Scientist: What is the starting design, and how does it sit on its target?

Colleague: It is a nanobody against a histidine phosphatase family protein. Every structure and binding outcome here is a computer prediction rather than a measurement.

Scientist: The target sequence is: MPSASTRVFMVRHGATVLGAEDRFAGATDVPLSEDGRAQARRLAIRLQKEQLVGVYASPLGRAVETARILSEPHGLTLQTRDGLREISHGRWEQLTRREVEERFPAEAAEWEKDPYTFAPSGGESGLTVTARALPVLIDLVRAHVAETILVVSHKATIRLLLSSLLGFDARRYRDNLDLKPASLSVVDFKNPGAARLTLFNDTSHYDQIPNIPQSQLSKTWNSETEGDKESNH

The starting nanobody is: QVQLVESGGGLVQPGGSLRLSCAASGFTFDEALMNWYRQVPGQGLEWVTSIFGTGSALYADSVKGRFTVSRDNPKSTVSLQMNSLKPEDTGVYYCMAEQALPGATEHWGQGTQVTVSS

Predicted structure:
């Protein structure tokens, strides 16, 4: 039989209510905001003509709701995969970065050094996330030869997966890659060991493409330069 | 020119029904996501329902089971059947068309008033 690529639409869930407070969410089941649902609906329009055969999501509610919206025009029932869940931050969950630095300064320092091998108490390292998420993705690729699927997951998990698949330094996954809410990335697999990233972190379904703006650039500048903050403006 | 014109609003008693209509022109209707939003007095704009070109629909939890959205692509119309109306459903209902690409565009109607009152 001829070899044909598997196409994976890799989507981060839409914006959440907790994201506006800059708190670690991880394993905490935080719901989508209305903006997050609107982002997902716009992505659903963008993907409505794609010939998806499967929709897979993290079991966390924010990913499930995003996947449900995206699957609607295709008439597909989403399936969950526990390995696609977000990195757990353990005892840092629901704390701000500042609160973590104040309460757990030694852990915060270790995490800044190497988030790939370090885990906060009760949490996961990037290595642990990779070890559980990558086999799930590879099994899906094997199951969908010459087919197109949708995978909905989270910021850390997707960046760790891409780092592993493309040979980026996984110890720097937080520094090398950004990933916006409801962003679309596309990975084509010739076989499970040969991945090509053909689109990364694209939000053109809900962001205006910059040209000669009617509005000031300054109103979006902080969100684009401050890293992990979620901005829809 | 893109035009969206809502009709069918009015005054109705609690438990009653209304059917809203939105006539569209000036764009490729078949591929657009058609939406209903409502402006409730003293509150912001609230998403009510969306319907894809295929006829698949999404509903806000507050209206599931009571409201049904439909579209007639040959006639470029979208309709909202509202049953079991409550006073909380009172507001101005807007039809909105959006396309994701190229350049993610939104087009809004002028709105139609729905009043649920005894």
């Amino acid at each position: 039989m001829p070899s044909a690529s598997t196409r994976v639409f890799m989507v981060r869930h839409g914006a959440t209510v907790l994201g506006a407070e800059d708190r670690f969410a991880g394993a905490t089941d935080v719901p989508l905001s209305e903006d997050g649902r609107a982002q997902a609906r716009r992505l659903a329009i963008r993907l409505q003509k794609e010939q998806l055969v499967g929709v897979y999501a993290s079991p966390l509610g924010r990913a499930v709701e995003t996947a449900r919206i995206l699957s609607e025009p295709h008439g597909l029932t989403l399936q969950t995969r526990d390995g696609l869940r977000e990195i757990s931050h353990g005892r840092w969950e629901q704390l701000t970065r500042r609160e973590v630095e104040e309460r757990f300064p030694a852990e915060a320092a270790e995490w800044e050094k190497d988030p790939y091998t370090f885990a906060p108490s009760g949490g996961e390292s990037g290595l642990t996330v990779t070890a559980r998420a990558l086999p799930v993705l590879i099994d899906l690729v094997r199951a969908h030869v010459a087919e197109t699927i949708l995978v909905v997951s989270h910021k850390a998990t997707i960046r760790l997966l891409l780092s592993s698949l493309l040979g980026f330094d996984a110890r720097r996954y937080r520094d090398n890659l950004d990933l916006k809410p409801a962003s679309l990335s596309v990975v084509d697999f010739k076989n499970p060991g040969a991945a090509r990233l053909t689109l990364f972190n694209d939000t053109s379904h809900y962001d205006q493409i910059p040209n000669i703006p009617q509005s000031q650039l300054s109103k979006t500048w902080n969100s684009e330069t401050e890293g992990d903050k979620e901005s829809n403006h | 020119q893109v035009q969206l014109v809502e009709s069918g609003g009015g005054l109705v008693q609690p438990g009653g029904s209304l059917r809203l209509s939105c006539a569209a022109s000036g764009f490729t209707f078949d591929e657009a996501l058609m939406n209903w939003y409502r402006q409730v007095p003293g509150q912001g704009l609230e998403w009510v329902t969306s319907i894809f070109g295929t006829g698949s629909a999404l509903y806000a939890d507050s209206v599931k089971g009571r409201f049904t959205v439909s579209r007639d692509n040959p006639k470029s119309t979208v309709s909202l059947q509202m049953n079991s109306l409550k006073p909380e459903d009172t507001g101005v209902y807007y039809c909105m068309a959006e396309q994701a690409l190229p350049g993610a565009t939104e087009h809004w109607g002028q709105g139609t008033q729905v009043t649920v009152s005894s």

Colleague: We number sequentially along each chain, without an antibody scheme. The nanobody lies across a mostly helical surface. In CDR1, Leu33 rests on target Arg41 and Ile45, while Glu31 forms a salt bridge with Lys49 and a backbone hydrogen bond to Gln48. Framework Trp47 also leans on Arg41.

In CDR2, Phe52 covers target Ala44, Ile45, Glu72 and Pro73, Ser56 hydrogen-bonds to the backbone of Glu72, and Leu58 lies against Arg41, Ile69 and Glu72. In CDR3, Glu98 and Glu106 pair with target Arg42, while Ala100 and Leu101 reach Ile45, Arg46 and the loop carrying Ser204 and His205.

Scientist: What does Leu33Gly do in CDR1?

Colleague: Predicted affinity is higher, and this mutant becomes the current lead. Leucine packed against target Arg41 and Ile45, whereas glycine only grazes Ile45. Hydrogen bonds appear elsewhere, from the backbone of binder Gly53 to Gln48 and between the backbones of binder Ala104 and target Ser204. Removing the bulk may let the neighbouring loops settle closer.

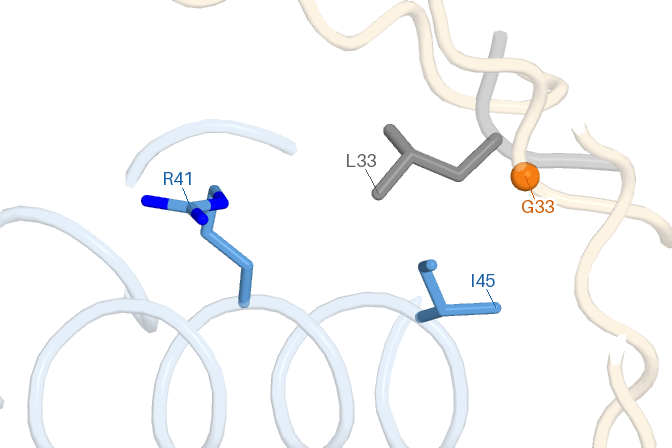
Leu33Gly beside target Arg41 and Ile45, with the old side chain in gray, the new residue in orange and target residues in blue. Dashes in these pictures mark polar contacts in a single prediction; only those that persist from model to model count as bonds in the text.

Scientist: And Ser56Gly, in CDR2?

Colleague: It ranks about the same, so the lead keeps its serine. The packing against target Glu72 mostly disappears, while binder Thr54 gains a hydrogen bond to the backbone of Pro73. One may offset the other.

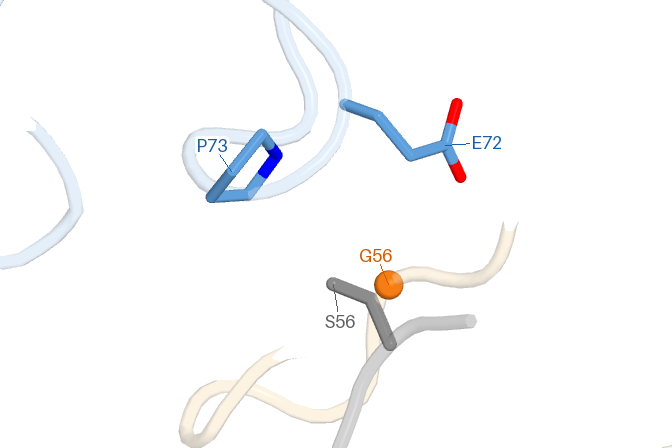
Ser56Gly with target Glu72 and Pro73.

Scientist: What about Thr105Val + Glu106Asp in CDR3?

Colleague: Computed binding goes up, and both mutations carry forward. Neither threonine nor valine at 105 has a lasting contact with the target. The shorter aspartate keeps the salt bridge to target Arg42 but gives up glutamate's packing there. The backbone bond to target Ser204 passes from Ala104 to Gly103, binder Leu101 leaves Arg46, and Glu31 loses its salt bridge to Lys49. CDR3 may sit more comfortably this way, though neither mutation can be credited alone.

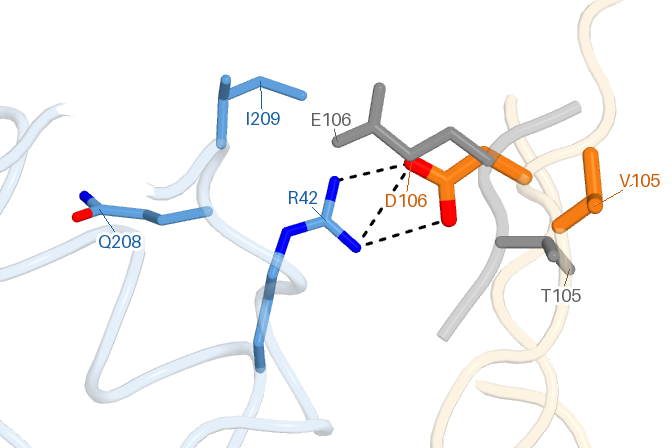
Thr105Val + Glu106Asp with target Arg42, Gln208 and Ile209.

Scientist: How does Phe52Arg fare?

Colleague: It scores far below the current lead and is dropped. The phenylalanine ring covered target Ala44, Ile45, Glu72 and Pro73, but with arginine the model cannot place the nanobody reliably. That patch is largely nonpolar, so it probably suits a flat ring better than a flexible, charged chain, even with Glu72 nearby.

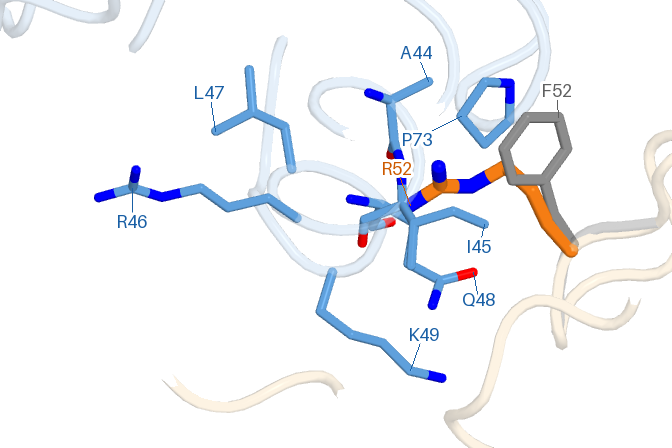
Phe52Arg laid onto the earlier design's pose, with target residues including Ala44, Ile45 and Pro73.

Scientist: What happens with Leu58Ile, also in CDR2?

Colleague: Predicted affinity is much lower, so leucine stays. Isoleucine still meets target Arg41 and Glu72 but misses Ile69. Binder Glu98 switches its salt bridge from Arg42 to Arg41, Trp47 loses its packing on Arg41, and Tyr37 hydrogen-bonds to that arginine. Glu31 also regains Lys49. Isoleucine branches closer to the backbone, and that change of shape seems enough to disturb the arrangement around both arginines.

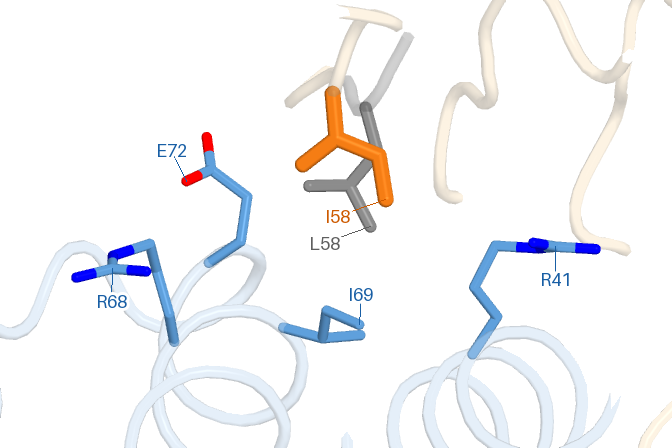
Leu58Ile with target Arg41, Arg68, Ile69 and Glu72.

Scientist: And Gly103Arg in CDR3?

Colleague: Computed binding is essentially unchanged, and glycine is kept. Glycine made a backbone hydrogen bond with target Ser204. Arginine instead lies against Ser204 and Asp207 and bonds to the Asp207 backbone, while binder Glu31 pairs with Lys49 again. There appears to be room for a long side chain here, but no net benefit.

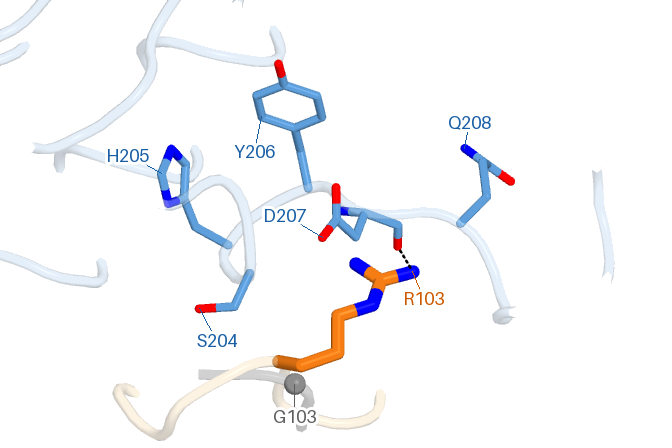
Gly103Arg with the target stretch from Ser204 to Gln208.

Scientist: What does Gly33Leu + Asp106Glu give?

Colleague: This pair is expected to reduce affinity sharply, and the lead stands. Both positions return to their starting residues, with Val105 retained. Leucine again rests on target Arg41 and Ile45, and glutamate keeps the Arg42 salt bridge. However, binder Gly53 loses its bond to Gln48 and Glu98 comes off Ile45, while Tyr37 bonds to Arg41 and Glu31 to Lys49. The Gly53 bond first appeared when leucine was removed, which suggests crowding at 33, but the glutamate may contribute too.

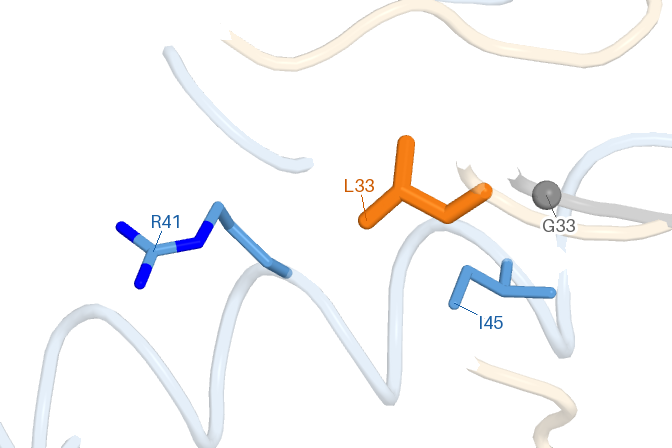
The Gly33Leu mutation of this pair, with target Arg41 and Ile45.

Scientist: How about Leu58Ala + Ala100Ile?

Colleague: The mutant ranks far lower and is set aside. No dependable pose emerges, so I can only reason from the old contacts. Alanine would leave a gap where Leu58 met target Arg41, Ile69 and Glu72. Isoleucine adds bulk in CDR3 where Ala100 just brushed Ile45, Arg46 and Gln48. Either mutation, or both, could be responsible.

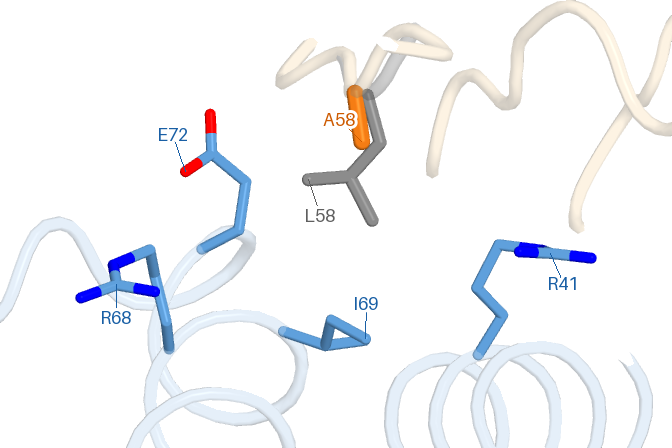
The Leu58Ala mutation of this pair, with target Arg41, Arg68, Ile69 and Glu72.

Scientist: And Ala32Gly + Gly103Asp, in CDR1 and CDR3?

Colleague: Computed binding goes down, so neither is adopted. Position 32 only skims target Gln48, before and after. Asp103 loses glycine's backbone bond to Ser204 and finds no stable partner, although binder Leu101 now leans on Ser204. Since arginine was tolerated at 103, a negative charge near target Asp207 is a likelier problem than size. Glycine at 32 could also loosen CDR1.

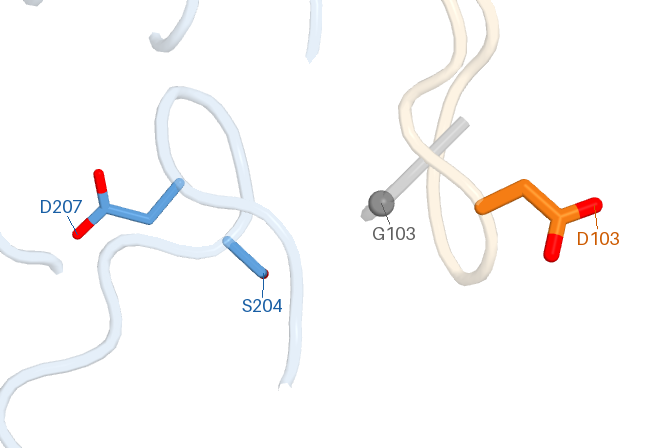
The Gly103Asp mutation of this pair, with target Ser204 and Asp207.

Scientist: What comes of Ser56Tyr + Ala100Tyr?

Colleague: Predicted affinity is far lower, and the lead is unchanged. The model finds no convincing way to dock this mutant. Large rings replace Ser56, which bonded to the backbone of target Glu72, and Ala100, which lightly touched Ile45, Arg46 and Gln48. Both mutants that enlarge 100 lose their pose, hinting at limited space, but each carries a second mutation.

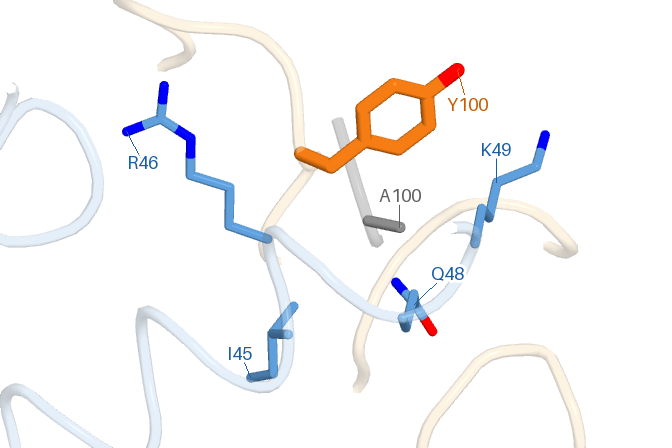
The Ala100Tyr mutation of this pair, with target Ile45, Arg46, Gln48 and Lys49.

Scientist: What about Thr54Tyr in CDR2?

Colleague: It scores below the current lead, so threonine remains. Threonine had only a glancing contact with target Pro73. Tyrosine reaches Lys49, binder Glu31 pairs with that lysine, and the nanobody shifts on the target. Accommodating the ring may cost more across the interface than its new contact returns.

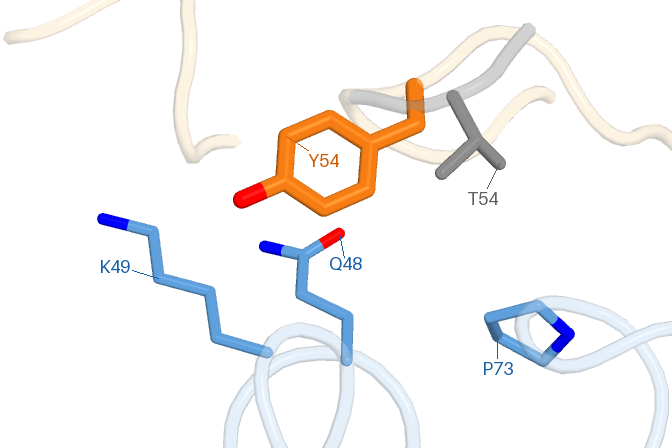
Thr54Tyr with target Gln48, Lys49 and Pro73.

Scientist: And Asp30Asn in CDR1?

Colleague: This is expected to reduce affinity, and it is not kept. Aspartate was at the very edge of contact with target Lys49, and asparagine holds on to nothing. Losing a negative charge near the lysine could matter, but binder Glu31 gains a salt bridge to it, so the contacts do not really explain the drop.

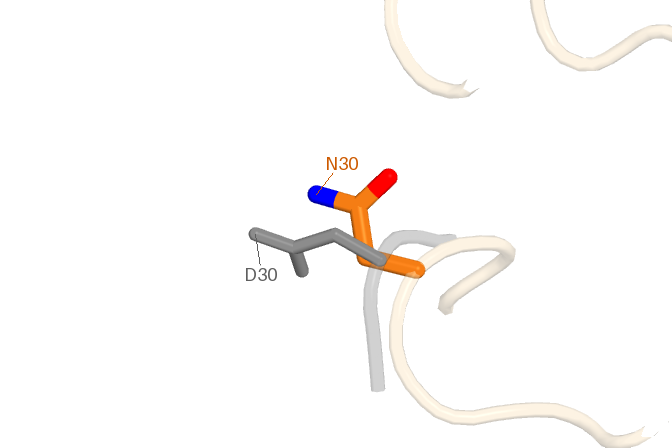
Asp30Asn, with no target residue close enough to be drawn.

Scientist: What does Ser50Thr do in CDR2?

Colleague: It ranks higher and takes over as the current lead. Serine scarcely reached target Arg41, whereas threonine packs against Ile45. The added methyl group plausibly fills a small space beside that nonpolar side chain while the hydroxyl is preserved.

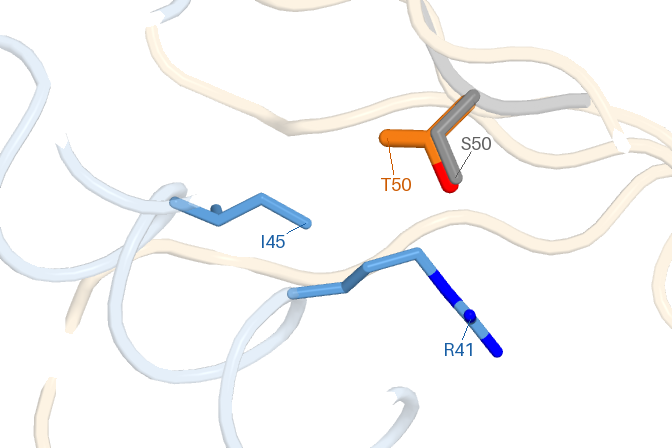
Ser50Thr with target Arg41 and Ile45.

Scientist: How does Glu31Ser compare, in CDR1?

Colleague: Predicted affinity stays about level, so Glu31 is retained. Serine keeps the hydrogen bond to target Gln48, which comes from the binder's backbone, and also rests against Lys49. The charge seems dispensable, consistent with the Lys49 salt bridge coming and going without tracking the ranking.

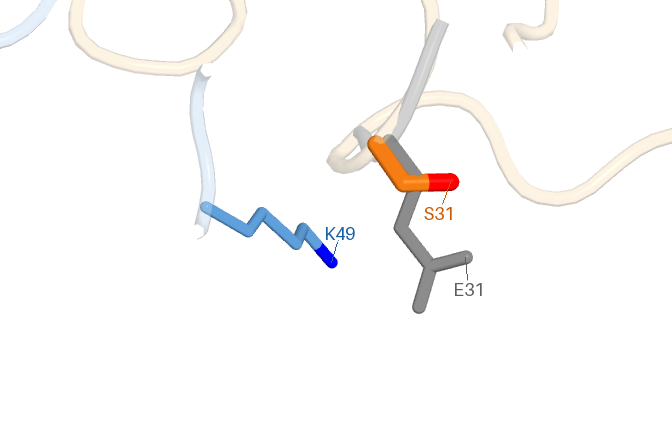
Glu31Ser with target Lys49.

Scientist: And Gly33Leu on its own?

Colleague: Computed binding goes down steeply, and glycine stays. Where glycine lightly touched target Ile45 and Gln48, leucine leaves the model without a trustworthy pose. This isolates position 33 and supports the idea of crowding. Leucine did dock in designs with Ser50, so Thr50, which also meets Ile45, may leave it even less room.

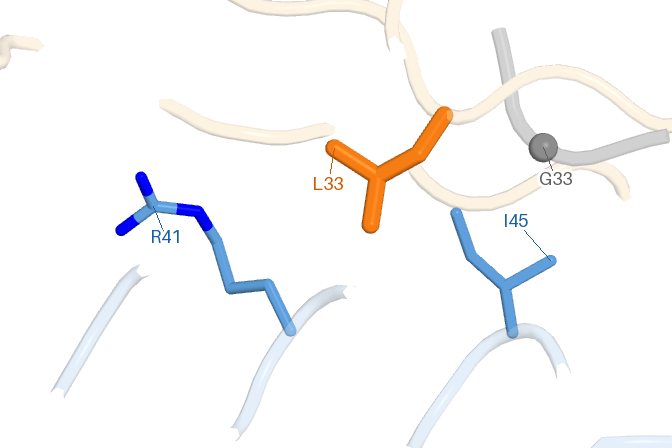
Gly33Leu with target Arg41 and Ile45.

Scientist: Which design comes out best overall?

Colleague: The one carrying Leu33Gly + Ser50Thr + Thr105Val + Glu106Asp. It ranks far higher than the start, and its interface is predicted with confidence.

Its sequence is: QVQLVESGGGLVQPGGSLRLSCAASGFTFDEAGMNWYRQVPGQGLEWVTTIFGTGSALYADSVKGRFTVSRDNPKSTVSLQMNSLKPEDTGVYYCMAEQALPGAVDHWGQGTQVTVSS

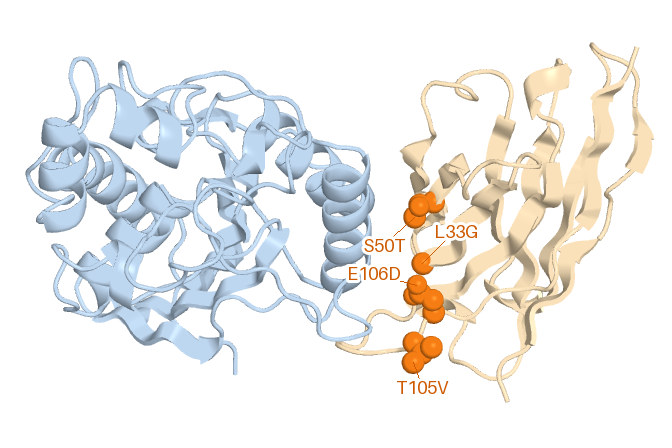
The final complex, with the target in pale blue, the binder in pale orange and the side chains that differ from the start as orange spheres.

Scientist: So what does this target want from a binder?

Colleague: The predictions favor a close fit around target Ile45, with an aromatic ring at binder position 52, threonine at 50 and glycine at 33, probably to leave room. They favor leucine at 58, alongside Trp47 on target Arg41, and acidic side chains at 98 and 106 facing Arg42, with Asp106 favored in company with Val105.

Backbone hydrogen bonds secure the edges in the model, from binder Glu31 and Gly53 to Gln48, Gly103 to Ser204, and Ala104 to Gln208. Serine at 31, glycine at 56 and arginine at 103 are each tolerated without a predicted gain.

The changes to avoid are leucine at 33, arginine at 52, isoleucine at 58, tyrosine at 54 and asparagine at 30. Bulk at 100 and an acid at 103 are also suspect, though they appear only in paired mutations. An added contact helps the prediction only when the surrounding fit survives it.